The target is a DUF2442 domain-containing protein from Hoeflea. Its binding site combines helical residues (including M38, T41, I76, A77, L78, I80 and D81), strand residues (including I33, F71 and D72) and loop residues (including F5, L35 and D74), mixing hydrophobic and acidic side chains.

Target sequence: MTDSFPLVDVISARPREGQVLSLTFSTGEIGEISLAKMIETGGPMVEPLRDPAVFAQVFVELGAPAWPHGFDLDAIALYIDMRDRGLLRKPAA

The binder is a nanobody, numbered sequentially rather than by an antibody scheme, that meets the site mainly through CDR2 and CDR3.

Starting sequence: QVQLVESGGGLVQAGGSLRLSCAASGRTFSDYNMAWFRQAPGKEREFVAAVLWYGRTKYADSVKGRFTISRDNAKNTVFLQMNSLKPEDTAVYYCAAGYLFASSGSEGEFDYWGQGTQVTVSS

Backbone model:
């Protein structure tokens, strides 16, 4: 049962100050996640995100946050991490 | 801040099996996506397999059904079980570790690399 992962997509991804993304998932859940630690320690594909203007260019492609220089994130990884850390909520009615 | 050391390479006959190990040291292993790449002489390094921190696995088409990647977070170790080996699998195999949330399909998504271990498959 190691193949059982939530089938989720990111519907929207919006940049926030401090290298934070505000995410809406296909489940209707929303939350914010800081990418600061990843950006601080990451390599060549992540380094451009240190520029706030580049970070702000995030868009959703194929159900995941992506940037024009070719870096993209794993929607399932984001969802699991945020769920397990209590960062997700459902909007009121 | 992660050091990776591969082991388990060697000489094996075609049709045989080998199991590669990659021991990780440093910061929290469970936060990394782990992968194996390989490079044959005169060729570009190519993706072999990845296991993401939450357990999802990915394989190159050329190794599907023959190779299995796995990880043991308690031992900070990733493995590559290689079965039904062919001469074209001969290469230096590299362990790599990368971004927690990255899609993990290309070498540009990996920051840390081991020194490699030689696998030679004789006909």
């Amino acid at each position: 049962m190691t193949d059982s992962f939530p089938l989720v997509d990111v519907i929207s991804a919006r940049p926030r100050e401090g290298q934070v993304l505000s995410l809406t998932f296909s489940t209707g859940e929303i939350g914010e996640i800081s990418l600061a630690k990843m950006i601080e320690t990451g390599g060549p594909m992540v380094e451009p995100l240190r520029d706030p203007a580049v970070f702000a260019q995030v868009f959703v492609e194929l159900g995941a946050p992506a940037w024009p220089h070719g870096f993209d994130l794993d929607a399932i990884a984001l969802y699991i991490d945020m769920r397990d850390r209590g960062l997700l909520r459902k909007p009121a009615a | 801040q992660v050091q990776l050391v591969e082991s388990g390479g060697g000489l094996v006959q075609a049709g045989g099996s080998l199991r590669l190990s990659c021991a990780a040291s440093g910061r929290t292993f469970s936060d990394y996506n782990m992968a194996w790449f390989r490079q044959a002489p005169g060729k570009e390094r190519e993706f072999v397999a990845a296991v993401l921190w939450y357990g999802r696995t990915k394989y190159a088409d050329s190794v599907k059904g023959r190779f299995t990647i796995s990880r043991d977070n308690a031992k900070n170790t990733v493995f590559l079980q290689m079965n039904s080996l062919k001469p074209e699998d001969t290469a230096v195999y590299y362990c790599a570790a990368g971004y927690l949330f990255a899609s993990s399909g290309s070498e540009g998504e990996f920051d840390y690399w081991g020194q490699g271990t030689q696998v030679t498959v004789s006909s």

All structures and effects on binding are computed from predicted interfaces, not measured. Each trial mutates the best design so far, called the reference, and is compared with it.

The first trial is Y54F + G55A, in CDR2. Y54 rests against target F5, D74, I76, A77 and I80 and hydrogen-bonds to D74, while G55 grazes F5. The pair is predicted to make the binder less sticky, and no reliable pose emerges. Either the missing hydroxyl or the stiffer backbone could be responsible.

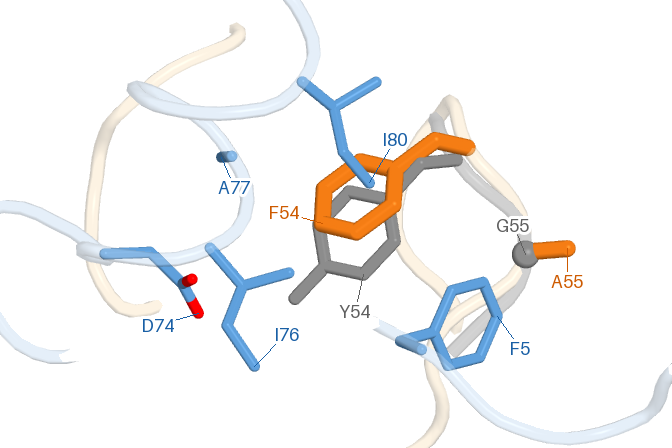
Y54F + G55A near target F5, D74 and I76, with old side chains gray, new ones orange and target residues blue. Only one of the repeated predictions is pictured each time, with dashes for its possible hydrogen bonds; the text follows the consensus of the predictions, so the two can differ.

R56L replaces a CDR2 arginine that leans on target F5. The variant is predicted to perform like the reference and is not kept. Leucine makes the same contact, suggesting that it needs no charge.

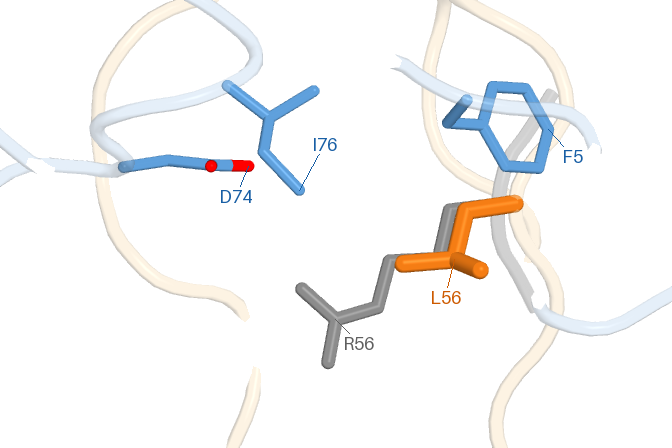
R56L with target F5, D74 and I76.

Y54F + R56I + F101Q alters both those positions along with F101 in CDR3, which nestles among target I33, L35, A77, L78 and D81 and forms a backbone hydrogen bond with D74. In the model, the binder appears far worse at binding, with no dependable pose. A polar glutamine plausibly suits this largely hydrophobic pocket poorly, but no mutation is isolated.

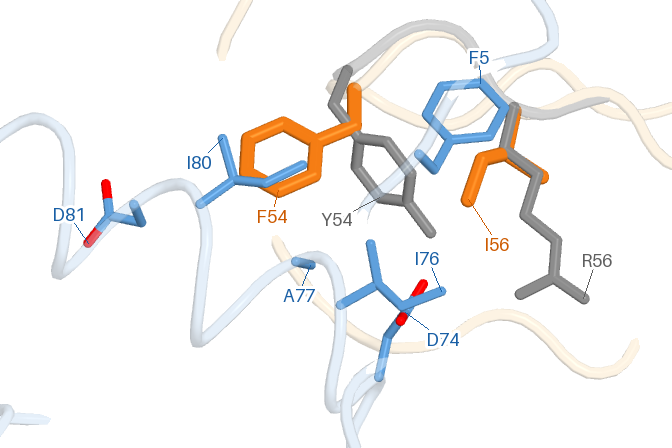
Y54F + R56I laid onto the earlier design's pose, near target F5, D74 and I80.

R56I + F101W again changes the contacts with target F5 and the pocket. Predicted affinity goes down, and the placement is uncertain. Tryptophan may be too bulky, although the branched isoleucine could also contribute.

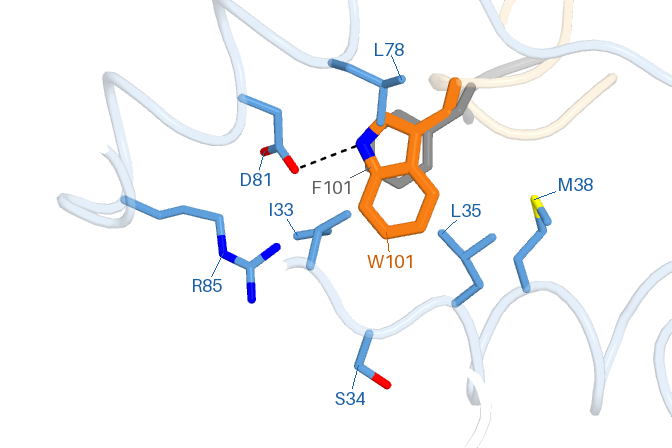
F101W with target I33, L35, L78 and D81.

R27D reverses the charge of a CDR1 residue with no stable target contact. It leaves the modelled binder no more or less sticky and is set aside. The aspartate likewise makes no lasting contact.

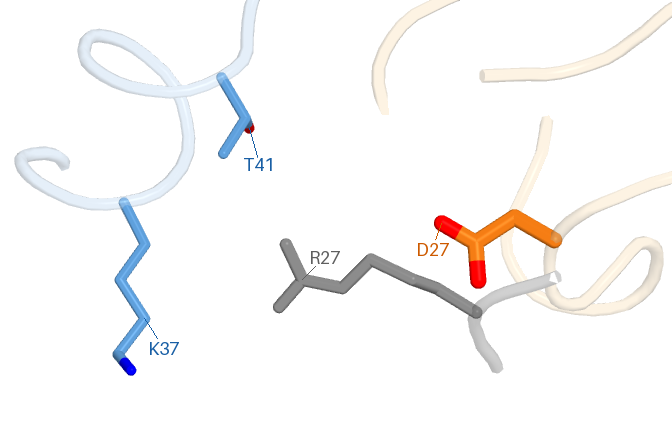
R27D with target K37 and T41.

Y54K exchanges the tyrosine spanning target F5, D74 and the I76–I80 helix for lysine. The variant is predicted to underperform the reference by a wide margin, and its pose is unresolved. A flexible, charged chain presumably cannot replace the ring's broad packing, even with acidic D74 nearby.

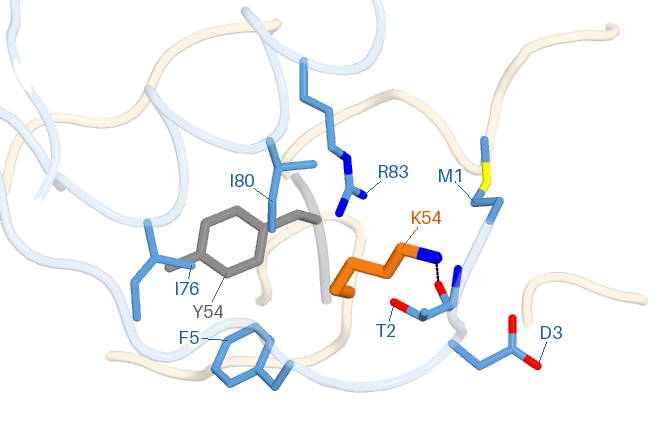
Y54K with target F5, I76 and I80.

F101I puts an aliphatic side chain in place of the ring lying between target I33, L35 and L78. The model suggests poorer binding. Isoleucine keeps the backbone bond and touches target M38, L73 and L78, but loses I33, L35, A77 and D81. A new salt bridge from binder K58 to target D74 does not compensate, so filling the pocket seems to take more than hydrophobicity.

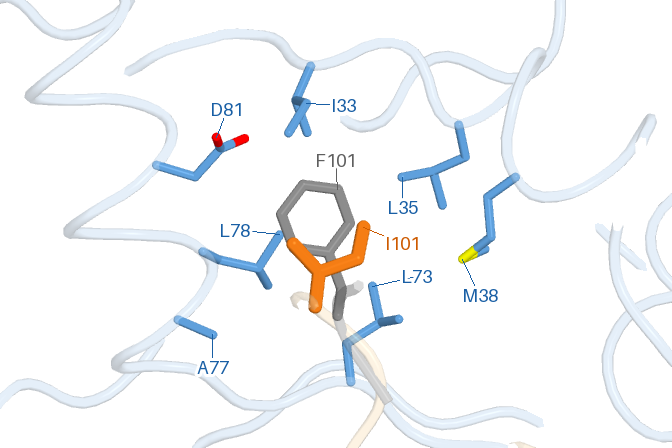
F101I with target I33, L35, M38 and L78.

W53N shrinks the CDR2 tryptophan that covers target A77 and I80. Predicted affinity drops sharply, and no convincing pose remains. A small amide probably leaves this hydrophobic helix face uncovered.

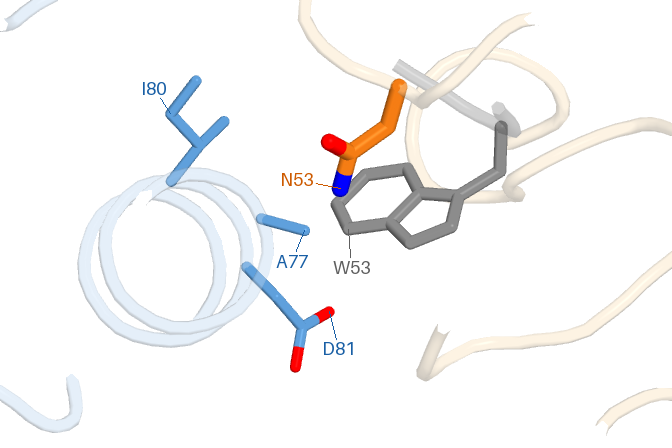
W53N with target A77, I80 and D81.

R27W places a large aromatic group where the CDR1 arginine has no steady partner. Computed stickiness is unchanged, and the starting design remains the reference. Tryptophan finds no partner either, consistent with a position outside the interface.

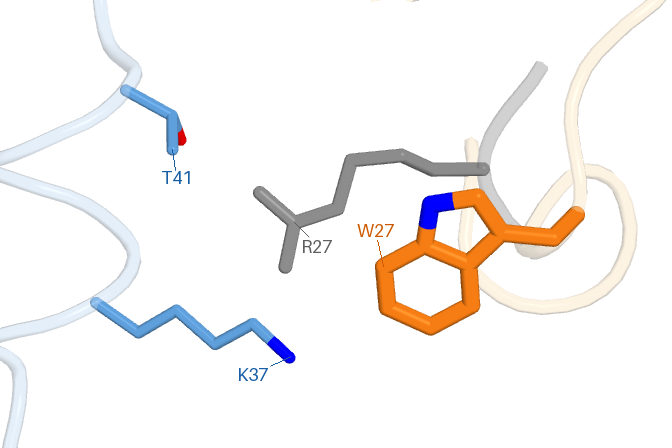
R27W with target K37 and T41.

G105L adds a side chain to a CDR3 glycine that makes no persistent target contact. The variant is predicted to outperform the reference and replaces it. Leucine does not engage the target itself, but binder S103 gains a hydrogen bond to the backbone of target D72 and packs against L73 and D74. Binder E109 no longer sits near the like charge of D72, while Y99 loses target M38. The benefit is probably indirect, through a reshaped loop.

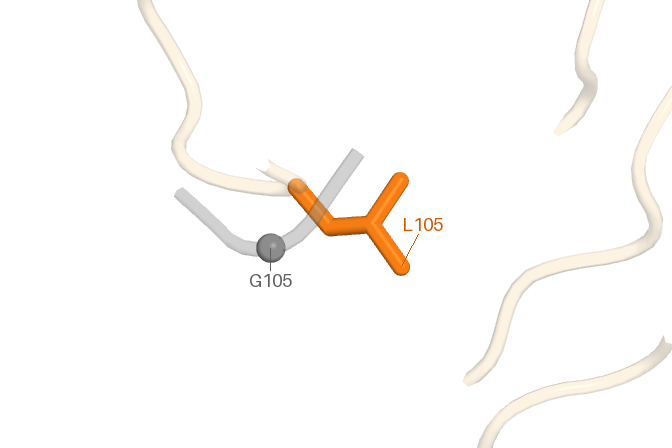
G105L, with no target residue close enough to be drawn.

L100M + F101Y + S103A changes CDR3 where L100 brushes target A77, F101 fills the pocket and S103 bonds to D72. In the model, the binder appears better at binding, and all three mutations are carried forward. M100 reaches target D81, Y101 stays in the pocket while hydrogen-bonding to D81 and R85, and A103 keeps the backbone pairing with D72. Binder D111 also gains a hydrogen bond to target T41. A ring with a polar tip plausibly suits a pocket with a charged rim, though the credit cannot be divided.

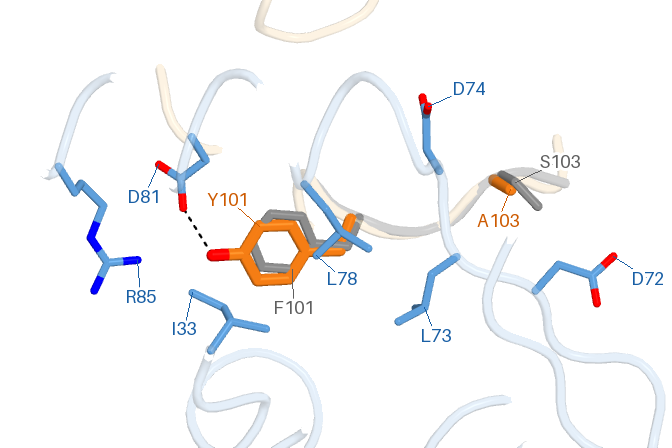
F101Y + S103A with target D72, L78, D81 and R85.

L52R replaces a CDR2 leucine that only skims target D74. Predicted affinity rises, and the variant becomes the reference. Arginine forms a salt bridge with D74, the likely source of the gain, and binder Y99 picks up target T41.

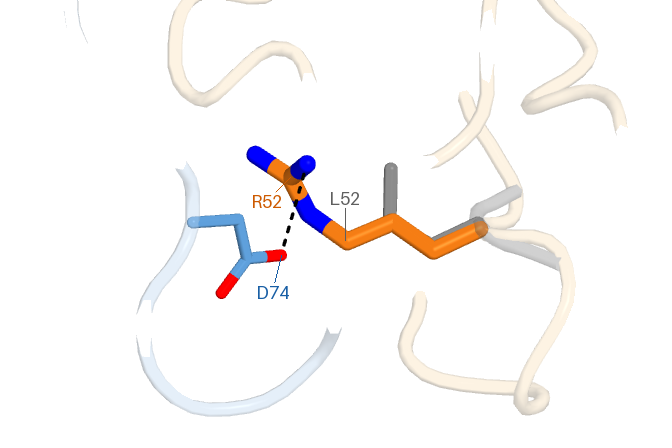
L52R with target D74.

G55P constrains the CDR2 glycine lying at the edge of target D3 and F5. It is expected to make the binder less sticky. Proline still grazes F5, so the contacts explain little; the loop may need glycine's backbone freedom, which would also fit the result with Y54F + G55A.

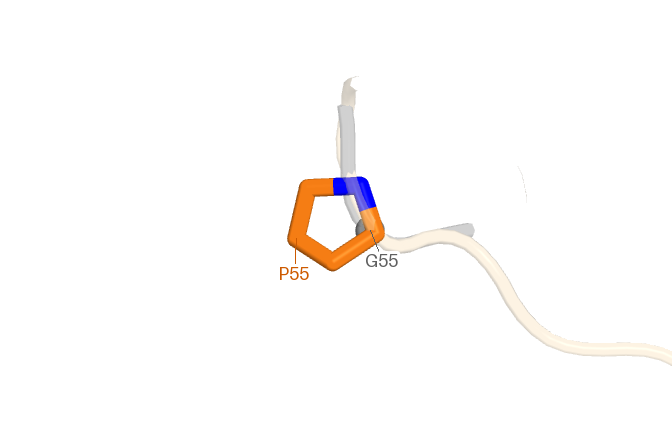
G55P, with no target residue close enough to be drawn.

R56L returns on the current reference, where arginine still rests on target F5. The variant is predicted to match the reference and is not adopted. Leucine again preserves the contact.

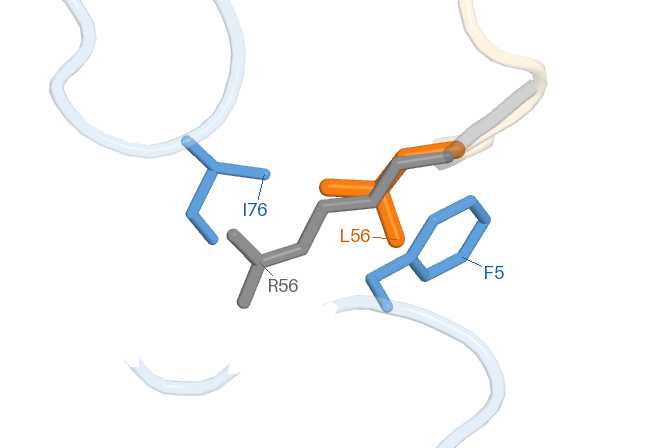
R56L with target F5 and I76.

Y54L + A102P + D111Q alters the tyrosine bonded to target D74, the CDR3 alanine against F71 and the CDR3 aspartate bonded to T41. Modelled binding is much worse. L54 retains only target I80, P102 touches M38 and F71, and Q111 lies against T41 and G42 without the hydrogen bond. The lost tyrosine contacts are a likely cause, in line with Y54K, but proline could also distort CDR3.

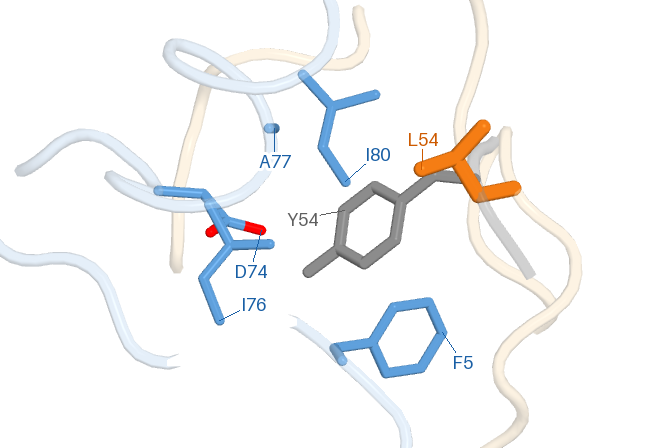
Y54L with target F5, D74, I76, A77 and I80.

D31E + A103S lengthens a CDR1 acid paired with target K37 and restores serine against D72, L73 and D74. Predicted affinity stays about the same, and neither is retained. The salt bridge and backbone pairing both survive, which suggests that S103A contributed little to the earlier gain.

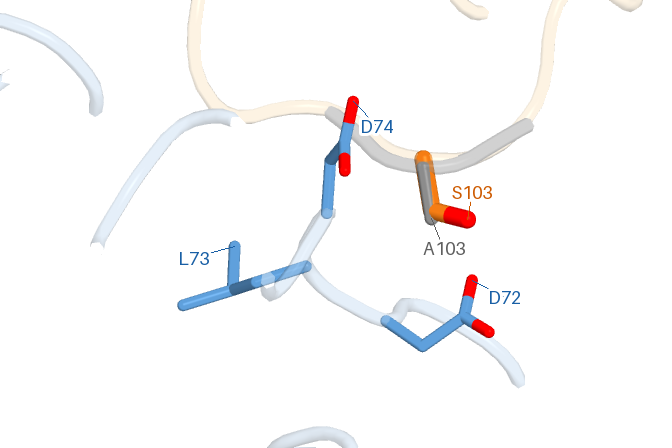
A103S with target D72, L73 and D74.

R56L + A102V changes the residues resting on target F5 and F71, respectively. The pair is predicted to make the binder stickier and enters the reference. L56 keeps F5, V102 touches both M38 and F71, and the hydrogen bond from binder Y101 to target R85 reappears. Because R56L alone was neutral on the same reference, valine probably supplies the gain, perhaps by filling hydrophobic space that alanine leaves open.

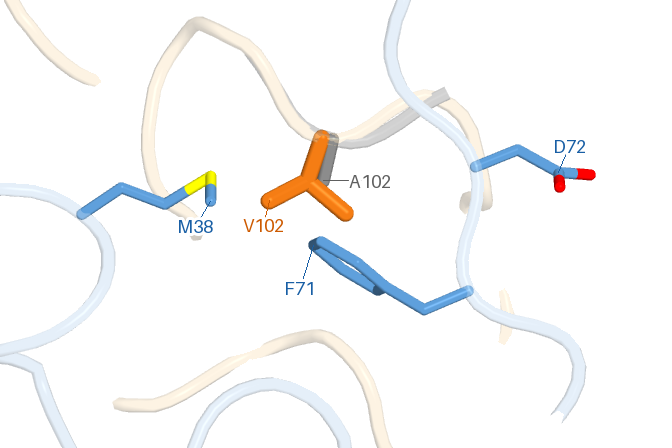
A102V with target M38, F71 and D72.

S104N + D111L alters a CDR3 serine at the fringe of target D72 and the aspartate bonded to T41. The variant is predicted to perform on a par with the reference, which stands. N104 has no stable contact, L111 packs against T41, and binder V102 loses target M38. Packing may substitute for the hydrogen bond, and the M38 contact alone may not explain valine's apparent benefit.

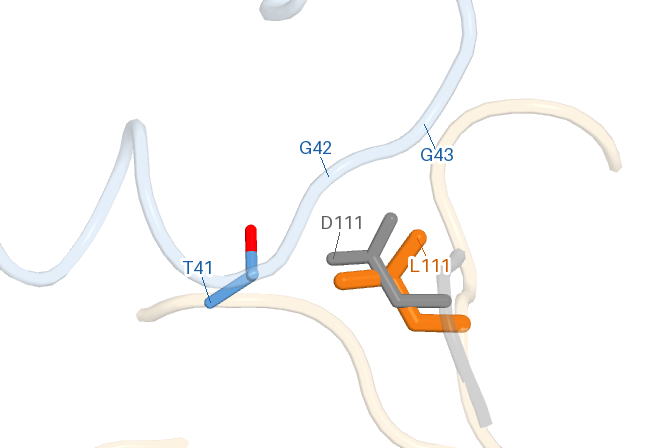
D111L with target T41, G42 and G43.

D111T changes that same partner of target T41 on its own. In the model, binding appears no better or worse, and the mutation is not kept. Threonine only brushes T41 and G42, so the hydrogen bond seems dispensable.

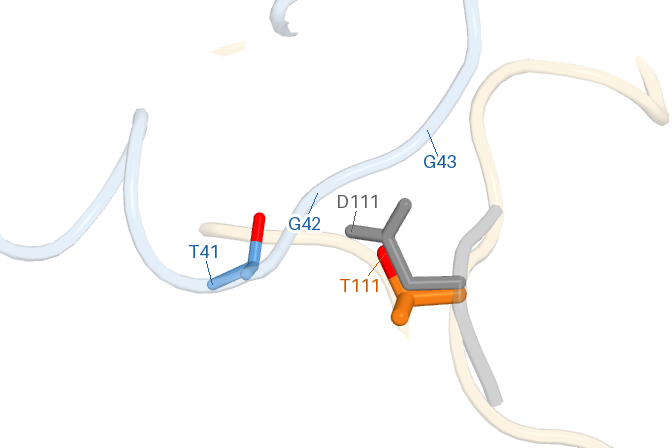
D111T with target T41, G42 and G43.

The best design overall carries L52R + R56L + L100M + F101Y + A102V + S103A + G105L. It is predicted to bind far better than the starting design, with a confidently modelled interface.

Final sequence: QVQLVESGGGLVQAGGSLRLSCAASGRTFSDYNMAWFRQAPGKEREFVAAVRWYGLTKYADSVKGRFTISRDNAKNTVFLQMNSLKPEDTAVYYCAAGYMYVASLSEGEFDYWGQGTQVTVSS

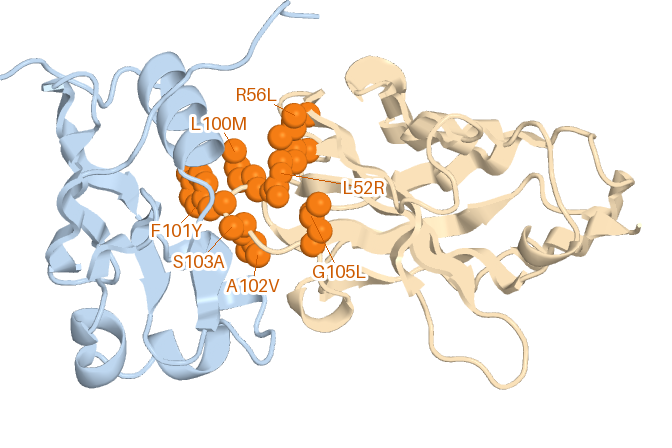
The final complex, with the target pale blue, the binder pale orange and side chains that differ from the start as orange spheres.

Against this target, the predictions favor an aromatic core supported by well-placed polar groups. Binder W53 and Y54 cover the target helix around A77 and I80, with Y54 also reaching F5 and D74. Position 101 suits a phenyl-sized ring in the pocket of target I33, L35 and L78, and the best design uses tyrosine, whose hydroxyl can reach D81 and R85. Arginine at binder position 52 complements target D74, and a compact hydrophobic residue at 102 suits F71. Alanine or serine at 103 allows backbone pairing with target D72, while leucine at 105 appears to help indirectly.

Binder positions 27 and 111 tolerate varied chemistry, and 56 accepts arginine or leucine. The predictions argue against giving up the rings at 53, 54 or 101, and against proline in place of G55. Phenylalanine at 54 and tryptophan at 101 also warrant caution, although each was tried only alongside other mutations.